The target is a DUF2087 domain-containing protein from a Chloroflexota bacterium.

Target sequence: MLMPMTEAAIHPTVHGAAEIDLELFTFVERYATTLFRWDLILFFGKHPDTEWTPAEVAQKVQRNVLVSTKELDDLTYLRLLVRRYTPERTTYRLSRRAAMRRAAVRLADLDGKPRYPNVA

Starting minibinder: MSEEEKLGEKIYEMLLEIIEEYKETGDFDKIFKKHVERFKDDPDASRVVSSRVELFLDLLEEIEFSDEGLEELAKQFARIIMRILRN

Computed backbone of the complex, before any changes:
């Protein structure tokens, strides 16, 4: 069999890279419609498995907490985030849907790691 | 023309320049550094432009576009960048 694990990765990587990059383009077009949403998506993409209160999010992205809560609720309505209620607090986390998670994490990776020194 | 319209045209023209430079040299790193450096004094624009230009160049490497497709891709990227920065 000439399809070992390395050759399979090479073939899907050529087509998969374009599909993944087009997926990211479409994700940004759909969800990152303001600079505030851009920053929120990057924040959750850097912390894909963590739940955050609105106050914690607002502090980390350096925005007003009331405005942040509205944006978090909007992103929850769009199903990018998942909201959880307890009597003591409300938290938000990144959706576990593979497409959402993959795109948000990748967008955050592009922002946090300059491709080469001295570009940023 | 408003300042926002001027910025939008500047970004679109940048992307068209990137296309021509990529066709001529294929030097991803040199092209990226040159064009992103122009935004270093505007941190919000610099972050968004850096992320979007990196993806733009990746797509140019990964997909063989027609000339019409390249122009449309540049228009779409410019539109998306401006929407993020205007709001």
């Amino acid at each position: 069999m000439l399809m070992p694990m390395t050759e399979a990765a090479i073939h899907p990587t050529v087509h998969g890279a374009a599909e993944i990059d087009l997926e990211l383009f479409t994700f940004v077009e759909r969800y990152a419609t303001t600079l505030f949403r851009w920053d929120l998506i990057l924040f959750f993409g850097k912390h894909p498995d963590t739940e955050w209160t609105p106050a914690e999010v607002a502090q980390k992205v350096q925005r007003n907490v009331l405005v942040s809560t509205k944006e978090l609720d909007d992103l929850t309505y769009l199903r990018l985030l998942v909201r959880r209620y307890t009597p003591e607090r409300t938290t938000y986390r990144l959706s576990r849907r593979a497409a959402m998670r993959r795109a948000a994490v990748r967008l955050a990776d592009l922002d946090g790691k300059p491709r080469y020194p001295n570009v940023a | 023309m408003s300042e926002e319209e001027k910025l939008g045209e500047k970004i679109y023209e940048m992307l068209l320049e990137i296309i021509e430079e990529y066709k001529e040299t294929g030097d991803f790193d040199k092209i990226f550094k040159k064009h992103v450096e122009r935004f270093k004094d505007d941190p919000d624009a610099s972050r968004v432009v850096s992320s979007r230009v990196e993806l733009f160049l990746d797509l140019l490497e990964e997909i063989e576009f027609s000339d019409e497709g390249l122009e449309e891709l540049a228009k779409q990227f410019a539109r998306i960048i401006m929407r993020i920065l205007r709001n």

Every structure and outcome here is a computed view of the interface, and none is a laboratory measurement.

## Round 1

Is p.Glu54Trp a gain-of-affinity mutation?

Prediction: No, modelled affinity falls sharply. Glu54, in the binder's third helix, rests against target Leu110 and forms a salt bridge with target Arg115. With tryptophan, no reliable complex emerges, plausibly because a bulky neutral ring replaces the arginine's charge partner. The starting design remains the baseline.

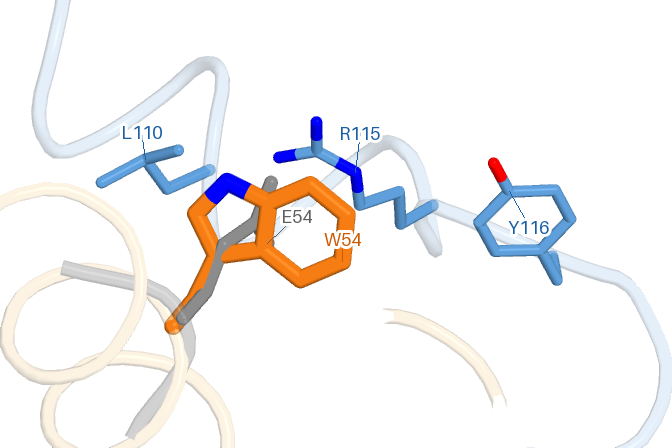
p.Glu54Trp laid onto the baseline pose, old side chain gray and new one orange, with target Leu110, Arg115 and Tyr116 in blue. Throughout, dashed lines are the polar contacts of just the one model drawn; the text counts only contacts that most of the models share.

## Round 2

Does p.Arg52Glu + p.Glu54Gln bring about stronger binding than the baseline?

Prediction: No, computed binding weakens greatly, and the binder's placement becomes uncertain. Binder Arg52 lies against target Val28 and Trp38, a greasy patch that probably suits glutamate poorly. Glutamine at 54 also removes the charge facing target Arg115. Either could be responsible, and neither is kept.

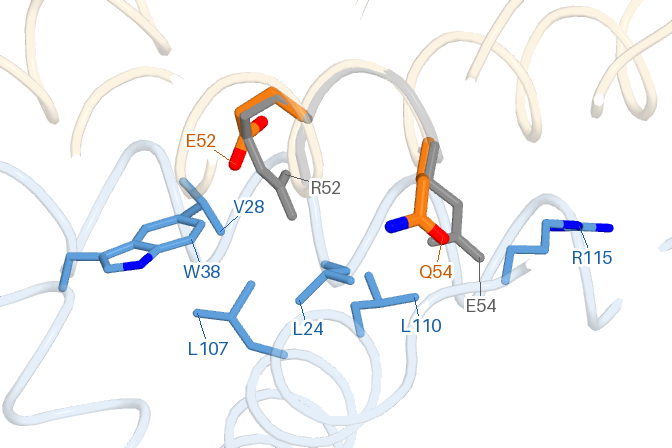
p.Arg52Glu + p.Glu54Gln laid onto the baseline pose, near target Val28, Trp38, Leu110 and Arg115.

## Round 3

Does p.Val48Ile + p.Phe77Asp tighten or loosen the modelled complex?

Prediction: It loosens the complex. Binder Ile48 retains valine's contact with target Trp38 and also reaches Leu35. In the binder's fourth helix, Asp77 still touches target Phe25, but puts a charge where two aromatic rings met. That seems the likelier cost, though the pair cannot be separated. The baseline stands.

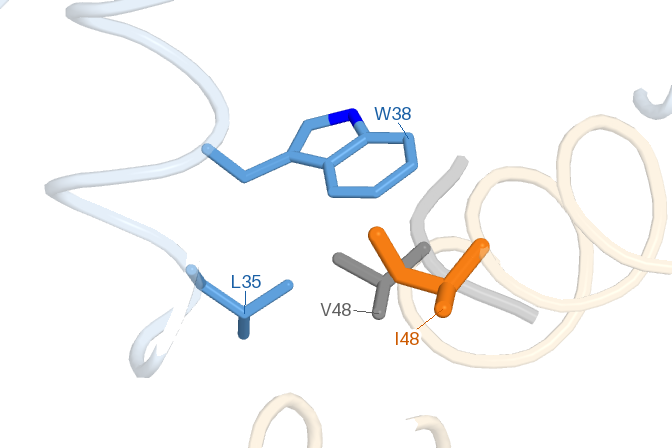
p.Val48Ile beside target Leu35 and Trp38.

## Round 4

Would p.Glu62Lys + p.Ile80Val impair recognition of the target?

Prediction: No, recognition is expected to improve. Binder Glu62 sits close to the like-charged target Asp21; lysine makes a salt bridge there and still touches target Ala17 and Ala18. Binder Val80 preserves isoleucine's contacts with target Phe25 and Glu29. Relieved repulsion is a plausible explanation, although neither mutation is tested alone. Both enter the baseline.

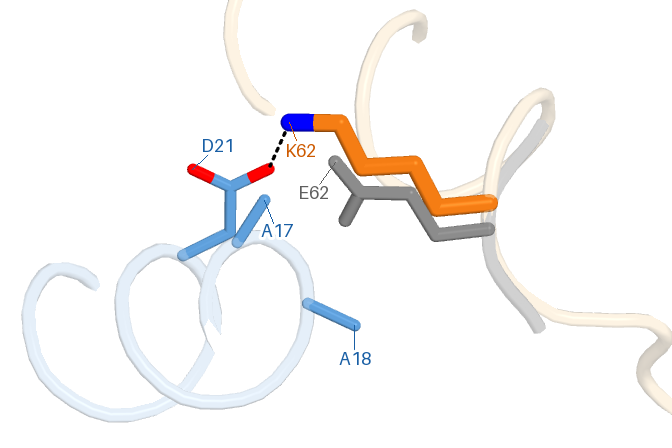
p.Glu62Lys with target Ala17, Ala18 and Asp21.

## Round 5

Does p.Val48Pro + p.Arg83His gain affinity?

Prediction: No, expected affinity drops steeply, with no dependable binding arrangement. Proline may distort the helix that holds binder Val48 against target Trp38. Histidine may be too short to replace binder Arg83, which hydrogen-bonds to the backbone of target Glu29 and touches Thr33. Both are discarded.

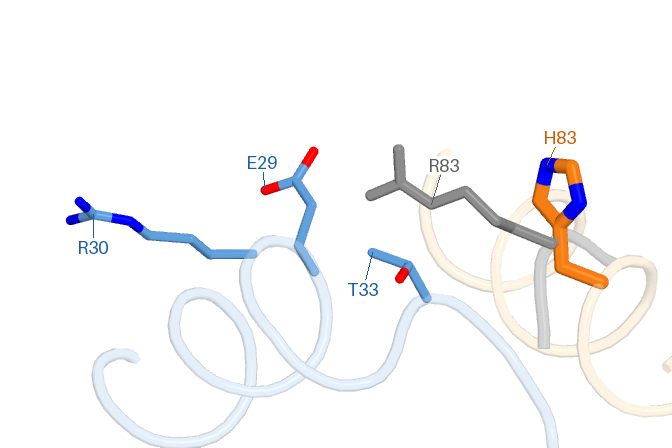
p.Arg83His laid onto the baseline pose, near target Glu29, Arg30 and Thr33.

## Round 6

Does p.Ile63Val bind more strongly than the baseline?

Prediction: No, computed binding roughly matches it. This binder loop residue trades target Ala18 and Leu22 for Val14, so one hydrophobic contact apparently substitutes for another. Isoleucine stays for now.

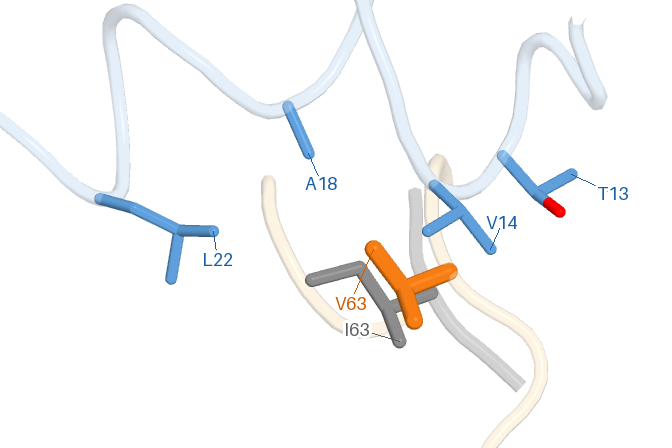
p.Ile63Val among target Thr13, Val14, Ala18 and Leu22.

## Round 7

Is the modelled complex tighter or looser with p.Ser51Arg?

Prediction: It is far looser, and the binder finds no convincing position. Ser51, in the binder's third helix, sits against target Trp38. A small side chain probably lets the helix approach closely, whereas arginine would crowd it. Serine is retained.

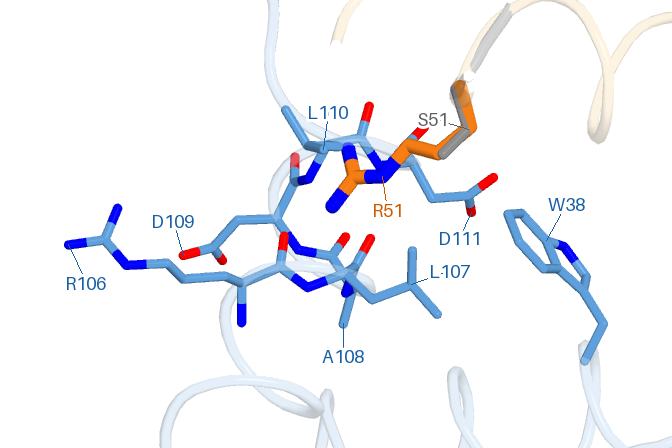
p.Ser51Arg laid onto the baseline pose, near target Trp38, Arg106, Leu110 and Asp111.

## Round 8

p.Lys62Ala + p.Ile84Val would impair recognition. True?

Prediction: True, modelled recognition suffers badly, leaving the complex poorly defined. Alanine cannot make binder Lys62's salt bridge with target Asp21. Binder Ile84 nestles against target Leu35 and Trp38, with a backbone hydrogen bond to Leu35, and valine may underfill that space. The loss cannot be assigned to either, and both are dropped.

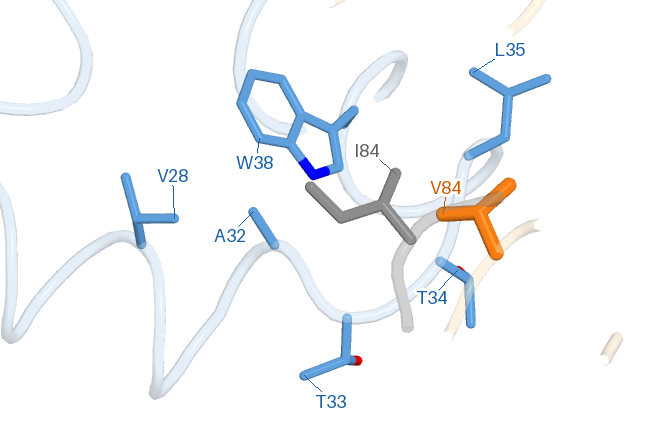
p.Ile84Val with target Ala32, Leu35 and Trp38.

## Round 9

Is p.Glu54Asp + p.Ile63Ala a gain-of-affinity combination?

Prediction: Yes, computed affinity improves. In the current baseline, binder Glu54 merely leans on target Leu110 and Arg115. The shorter aspartate keeps Leu110 and engages Arg115 through a salt bridge and a hydrogen bond to its backbone. Binder Ala63 leaves target Ala18 and Leu22 for Pro12, while binder Glu64 gains a backbone hydrogen bond with target Thr13.

Binder Lys62 loses its bridge to target Asp21, so that bridge appears dispensable. The rearrangement cannot be credited to either mutation alone, and both join the baseline.

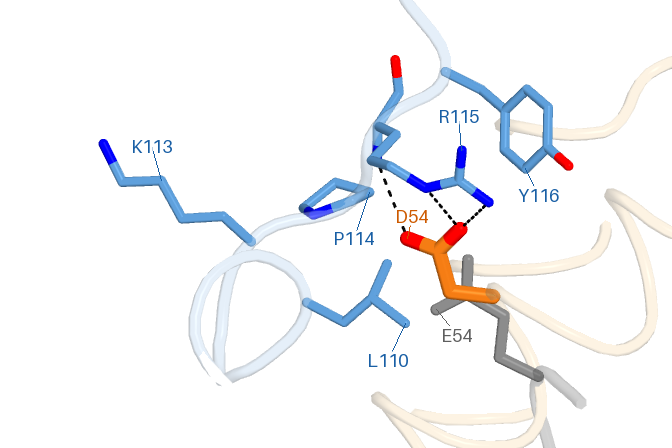
p.Glu54Asp with target Leu110, Arg115 and Tyr116.

## Round 10

Does p.Phe77Asp + p.Ile84Asn bring about stronger binding?

Prediction: No, modelled binding is much weaker, and no trustworthy structure results. Binder Phe77 touches target Phe25, and binder Ile84 touches target Ala32, Leu35 and Trp38. Polar replacements probably give up hydrophobic contact at both sites, so the baseline is unchanged.

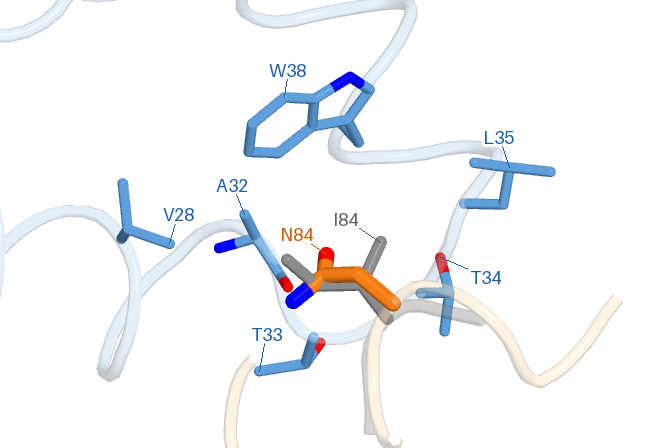
p.Ile84Asn laid onto the baseline pose, near target Ala32, Leu35 and Trp38.

## Round 11

Does p.Lys33Arg tighten or loosen the computed complex?

Prediction: Neither, it stays about the same. Lys33, in the binder's second helix, hydrogen-bonds to target Asn118, whereas arginine finds no lasting partner. Binder Asp58 also loses its salt bridge with target Arg115. These contacts seem to matter little here, and lysine stays.

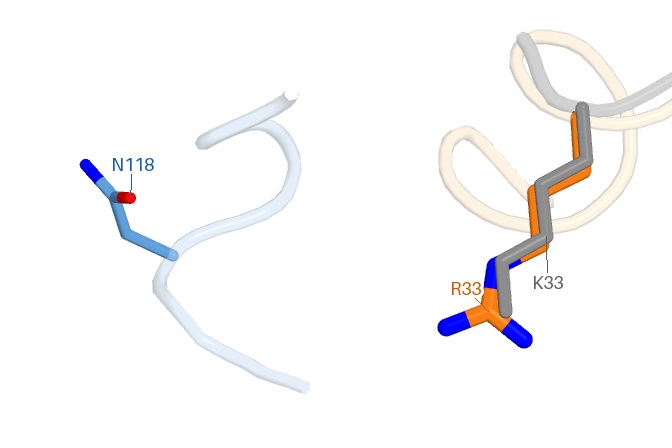
p.Lys33Arg near target Asn118.

## Round 12

Would p.Phe28Met + p.Glu61Phe impair recognition?

Prediction: No, expected recognition holds steady. Binder Phe28 rests on target Tyr116 and binder Glu61 grazes it, but neither replacement engages the target consistently. Binder Lys62 regains its bridge to target Asp21, perhaps offsetting contacts lost by binder Asp54. Neither mutation is adopted.

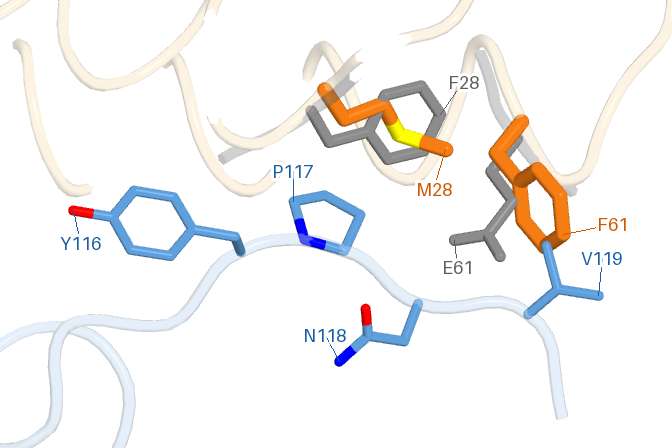
p.Phe28Met + p.Glu61Phe near target Tyr116, Pro117, Asn118 and Val119.

## Round 13

Does p.Asp29Glu + p.Glu64Pro gain affinity?

Prediction: No, modelled affinity is essentially unchanged. Binder residue 29 shifts from target Asn118 to Tyr116. Proline, which has no backbone amide hydrogen, only brushes target Thr13, where binder Glu64 makes a backbone hydrogen bond. These contacts with target loops appear adaptable, and the baseline stands.

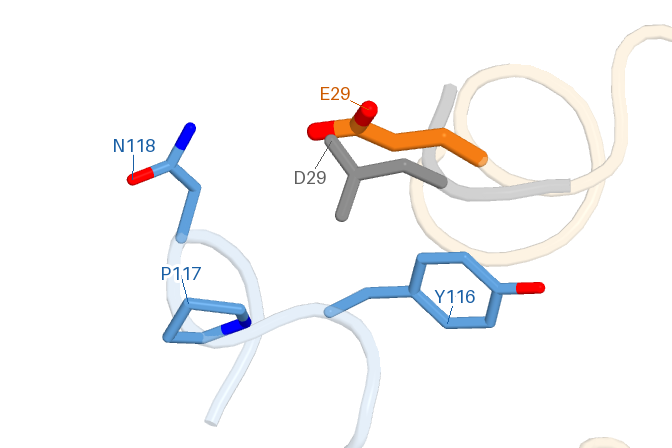
p.Asp29Glu near target Tyr116, Pro117 and Asn118.

## Round 14

Does p.Ile84Phe bind more strongly than the baseline?

Prediction: No, computed binding weakens dramatically, with no credible placement. This lone mutation shows that being hydrophobic is not enough at binder position 84. The space among target Ala32, Leu35 and Trp38 probably fits isoleucine's shape closely and cannot take a rigid ring. Isoleucine remains.

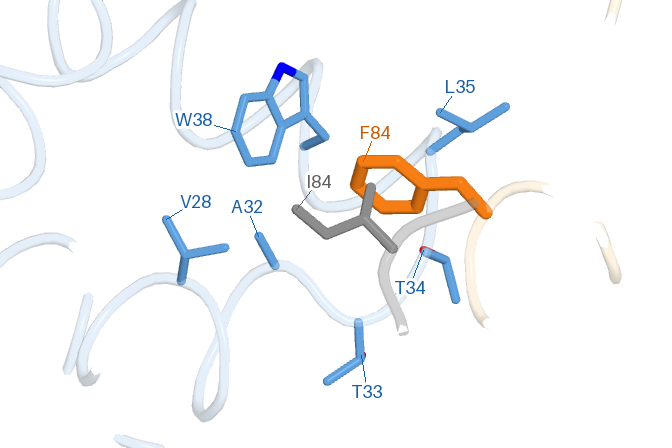
p.Ile84Phe with target Ala32, Leu35 and Trp38.

## Round 15

Is the modelled complex tighter or looser with p.Arg52Met?

Prediction: It is tighter. Binder Arg52 now touches only target Trp38, while methionine reaches Phe25 and Val28 as well. A flexible, uncharged chain probably suits this hydrophobic patch better than arginine or the glutamate of round 2. The gain comes despite binder Asp54 losing its hydrogen bond to the backbone of target Arg115. Met52 enters the baseline.

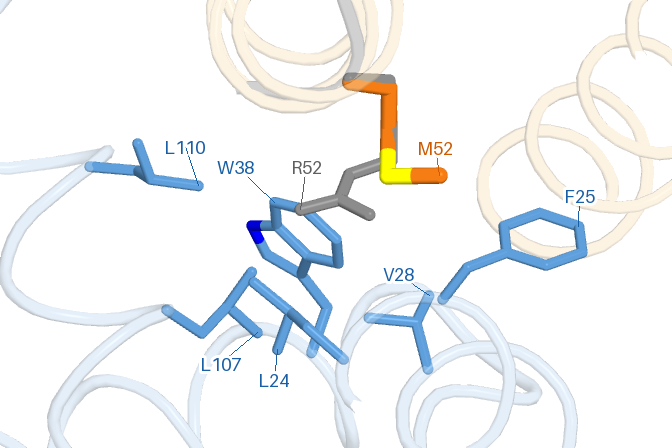
p.Arg52Met among target Phe25, Val28 and Trp38.

## Round 16

p.Val48Lys + p.Ile84Lys would impair recognition. True?

Prediction: True, expected recognition is severely impaired, and the complex cannot be modelled with confidence. Both binder residues lie against target Trp38, and Ile84 also meets target Ala32 and Leu35. Burying positive charges on this nonpolar surface is probably costly, and neither is kept.

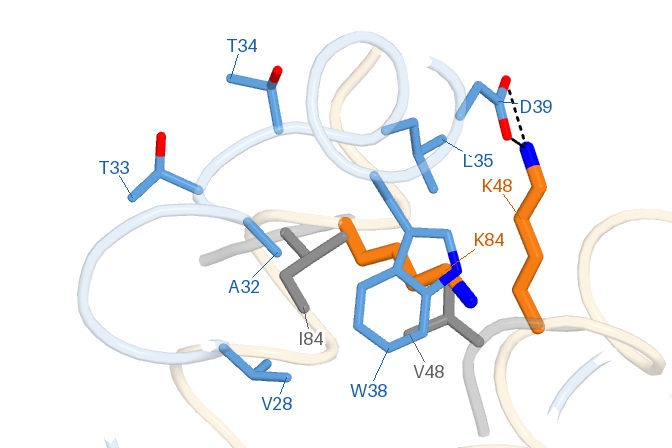
p.Val48Lys + p.Ile84Lys near target Ala32, Leu35, Trp38 and Asp39.

## Round 17

Is p.Leu59His + p.Glu61Val a gain-of-affinity combination?

Prediction: No, computed affinity falls. Binder Leu59 touches target Asp21 and Leu22, but the more polar histidine keeps only Leu22. Valine gives up binder Glu61's faint contact with target Arg115, and the binder's second helix loses touch with target Val119. Position 61 changes without net cost in round 12, so histidine is the likelier cause. Both are discarded.

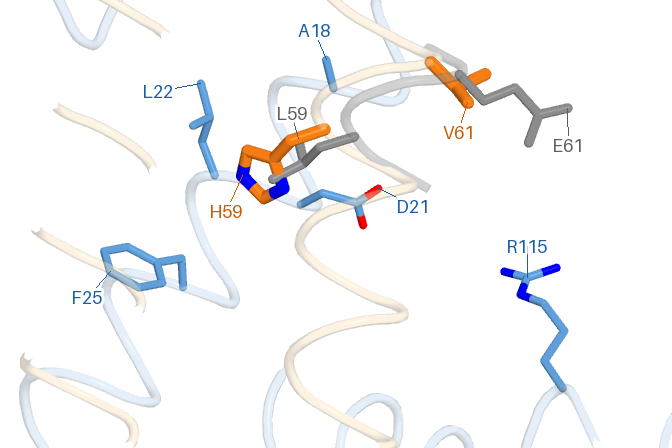
p.Leu59His + p.Glu61Val with target Asp21, Leu22, Phe25 and Arg115.

## Round 18

Does p.Phe28Leu + p.Glu64Leu bring about stronger binding?

Prediction: No, modelled binding matches the baseline. Binder residue 28 moves from target Arg115 to Tyr116. Binder Leu64 turns a glancing contact with target Pro12 and Thr13 into a backbone hydrogen bond with Thr13, which needs no particular side chain. Both positions again look tolerant, and the baseline stays.

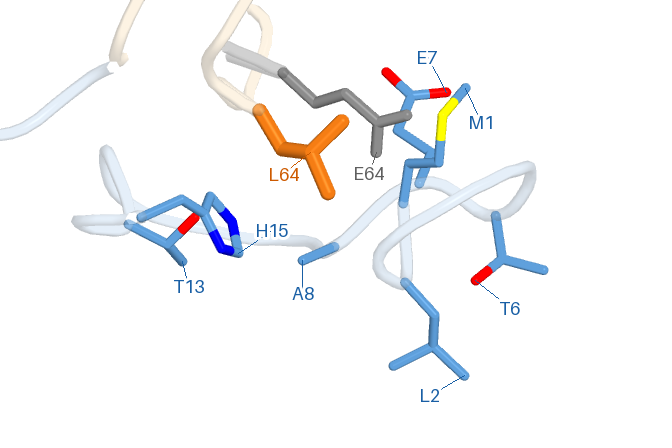
p.Glu64Leu near target Met1, Leu2, Thr13 and His15.

## Round 19

Does p.Leu57Trp + p.Ile84Tyr tighten or loosen the computed complex?

Prediction: It loosens the complex greatly. Binder Leu57 has no regular target partner, and tryptophan only skims target Arg115. Binder Tyr84 touches target Thr34, Leu35 and Trp38 and hydrogen-bonds to the backbone of Ala32, but loses isoleucine's backbone bond with Leu35. Given round 14, the ring at 84 is the probable cause, though it is not isolated here. Neither is adopted.

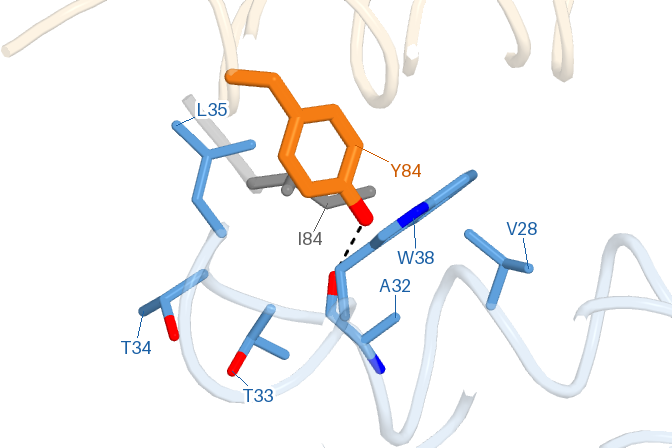
p.Ile84Tyr with target Ala32, Thr34, Leu35 and Trp38.

## What the target wants

The best design carries p.Arg52Met + p.Glu54Asp + p.Glu62Lys + p.Ile63Ala + p.Ile80Val. It is predicted to bind far better than the starting design, with a confidently modelled interface.

Final minibinder: MSEEEKLGEKIYEMLLEIIEEYKETGDFDKIFKKHVERFKDDPDASRVVSSMVDLFLDLLEKAEFSDEGLEELAKQFARVIMRILRN

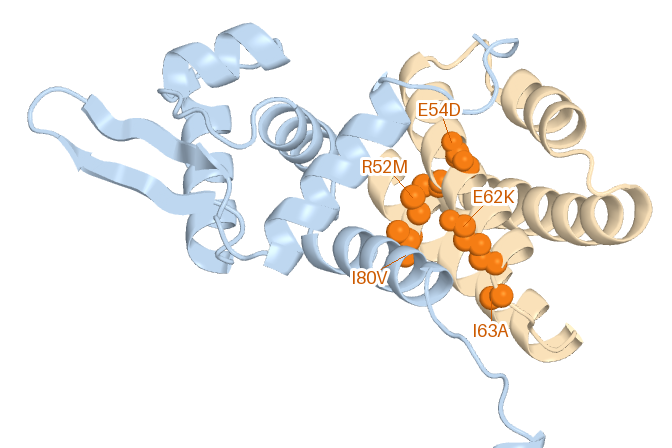
The final complex, target pale blue and binder pale orange, with side chains that differ from the start as orange spheres.

The predictions favor a closely fitted, mostly nonpolar face on the binder's third and fourth helices. Around target Trp38, that means valine at 48, a small serine at 51, methionine at 52 and isoleucine at 84, where every variant tried fares much worse. Binder Leu55, Leu59, Phe77 and Val80 cover the region around target Leu22 and Phe25.

Around this core, the predictions favor an acid at binder position 54 facing target Arg115, with aspartate in the best design, and lysine over glutamate at 62 near target Asp21, though both preferences come from paired mutations. Binder Arg47 and Arg79 form salt bridges with target Asp39 and Glu29 but are untested. Binder positions 28, 29, 33, 63 and 64 appear tolerant.

The computed outcomes argue against aromatic rings at binder positions 54 and 84, bulk at 51, proline within the contact helix, and charged or polar replacements for the hydrophobic residues facing target Leu22, Phe25, Leu35 and Trp38.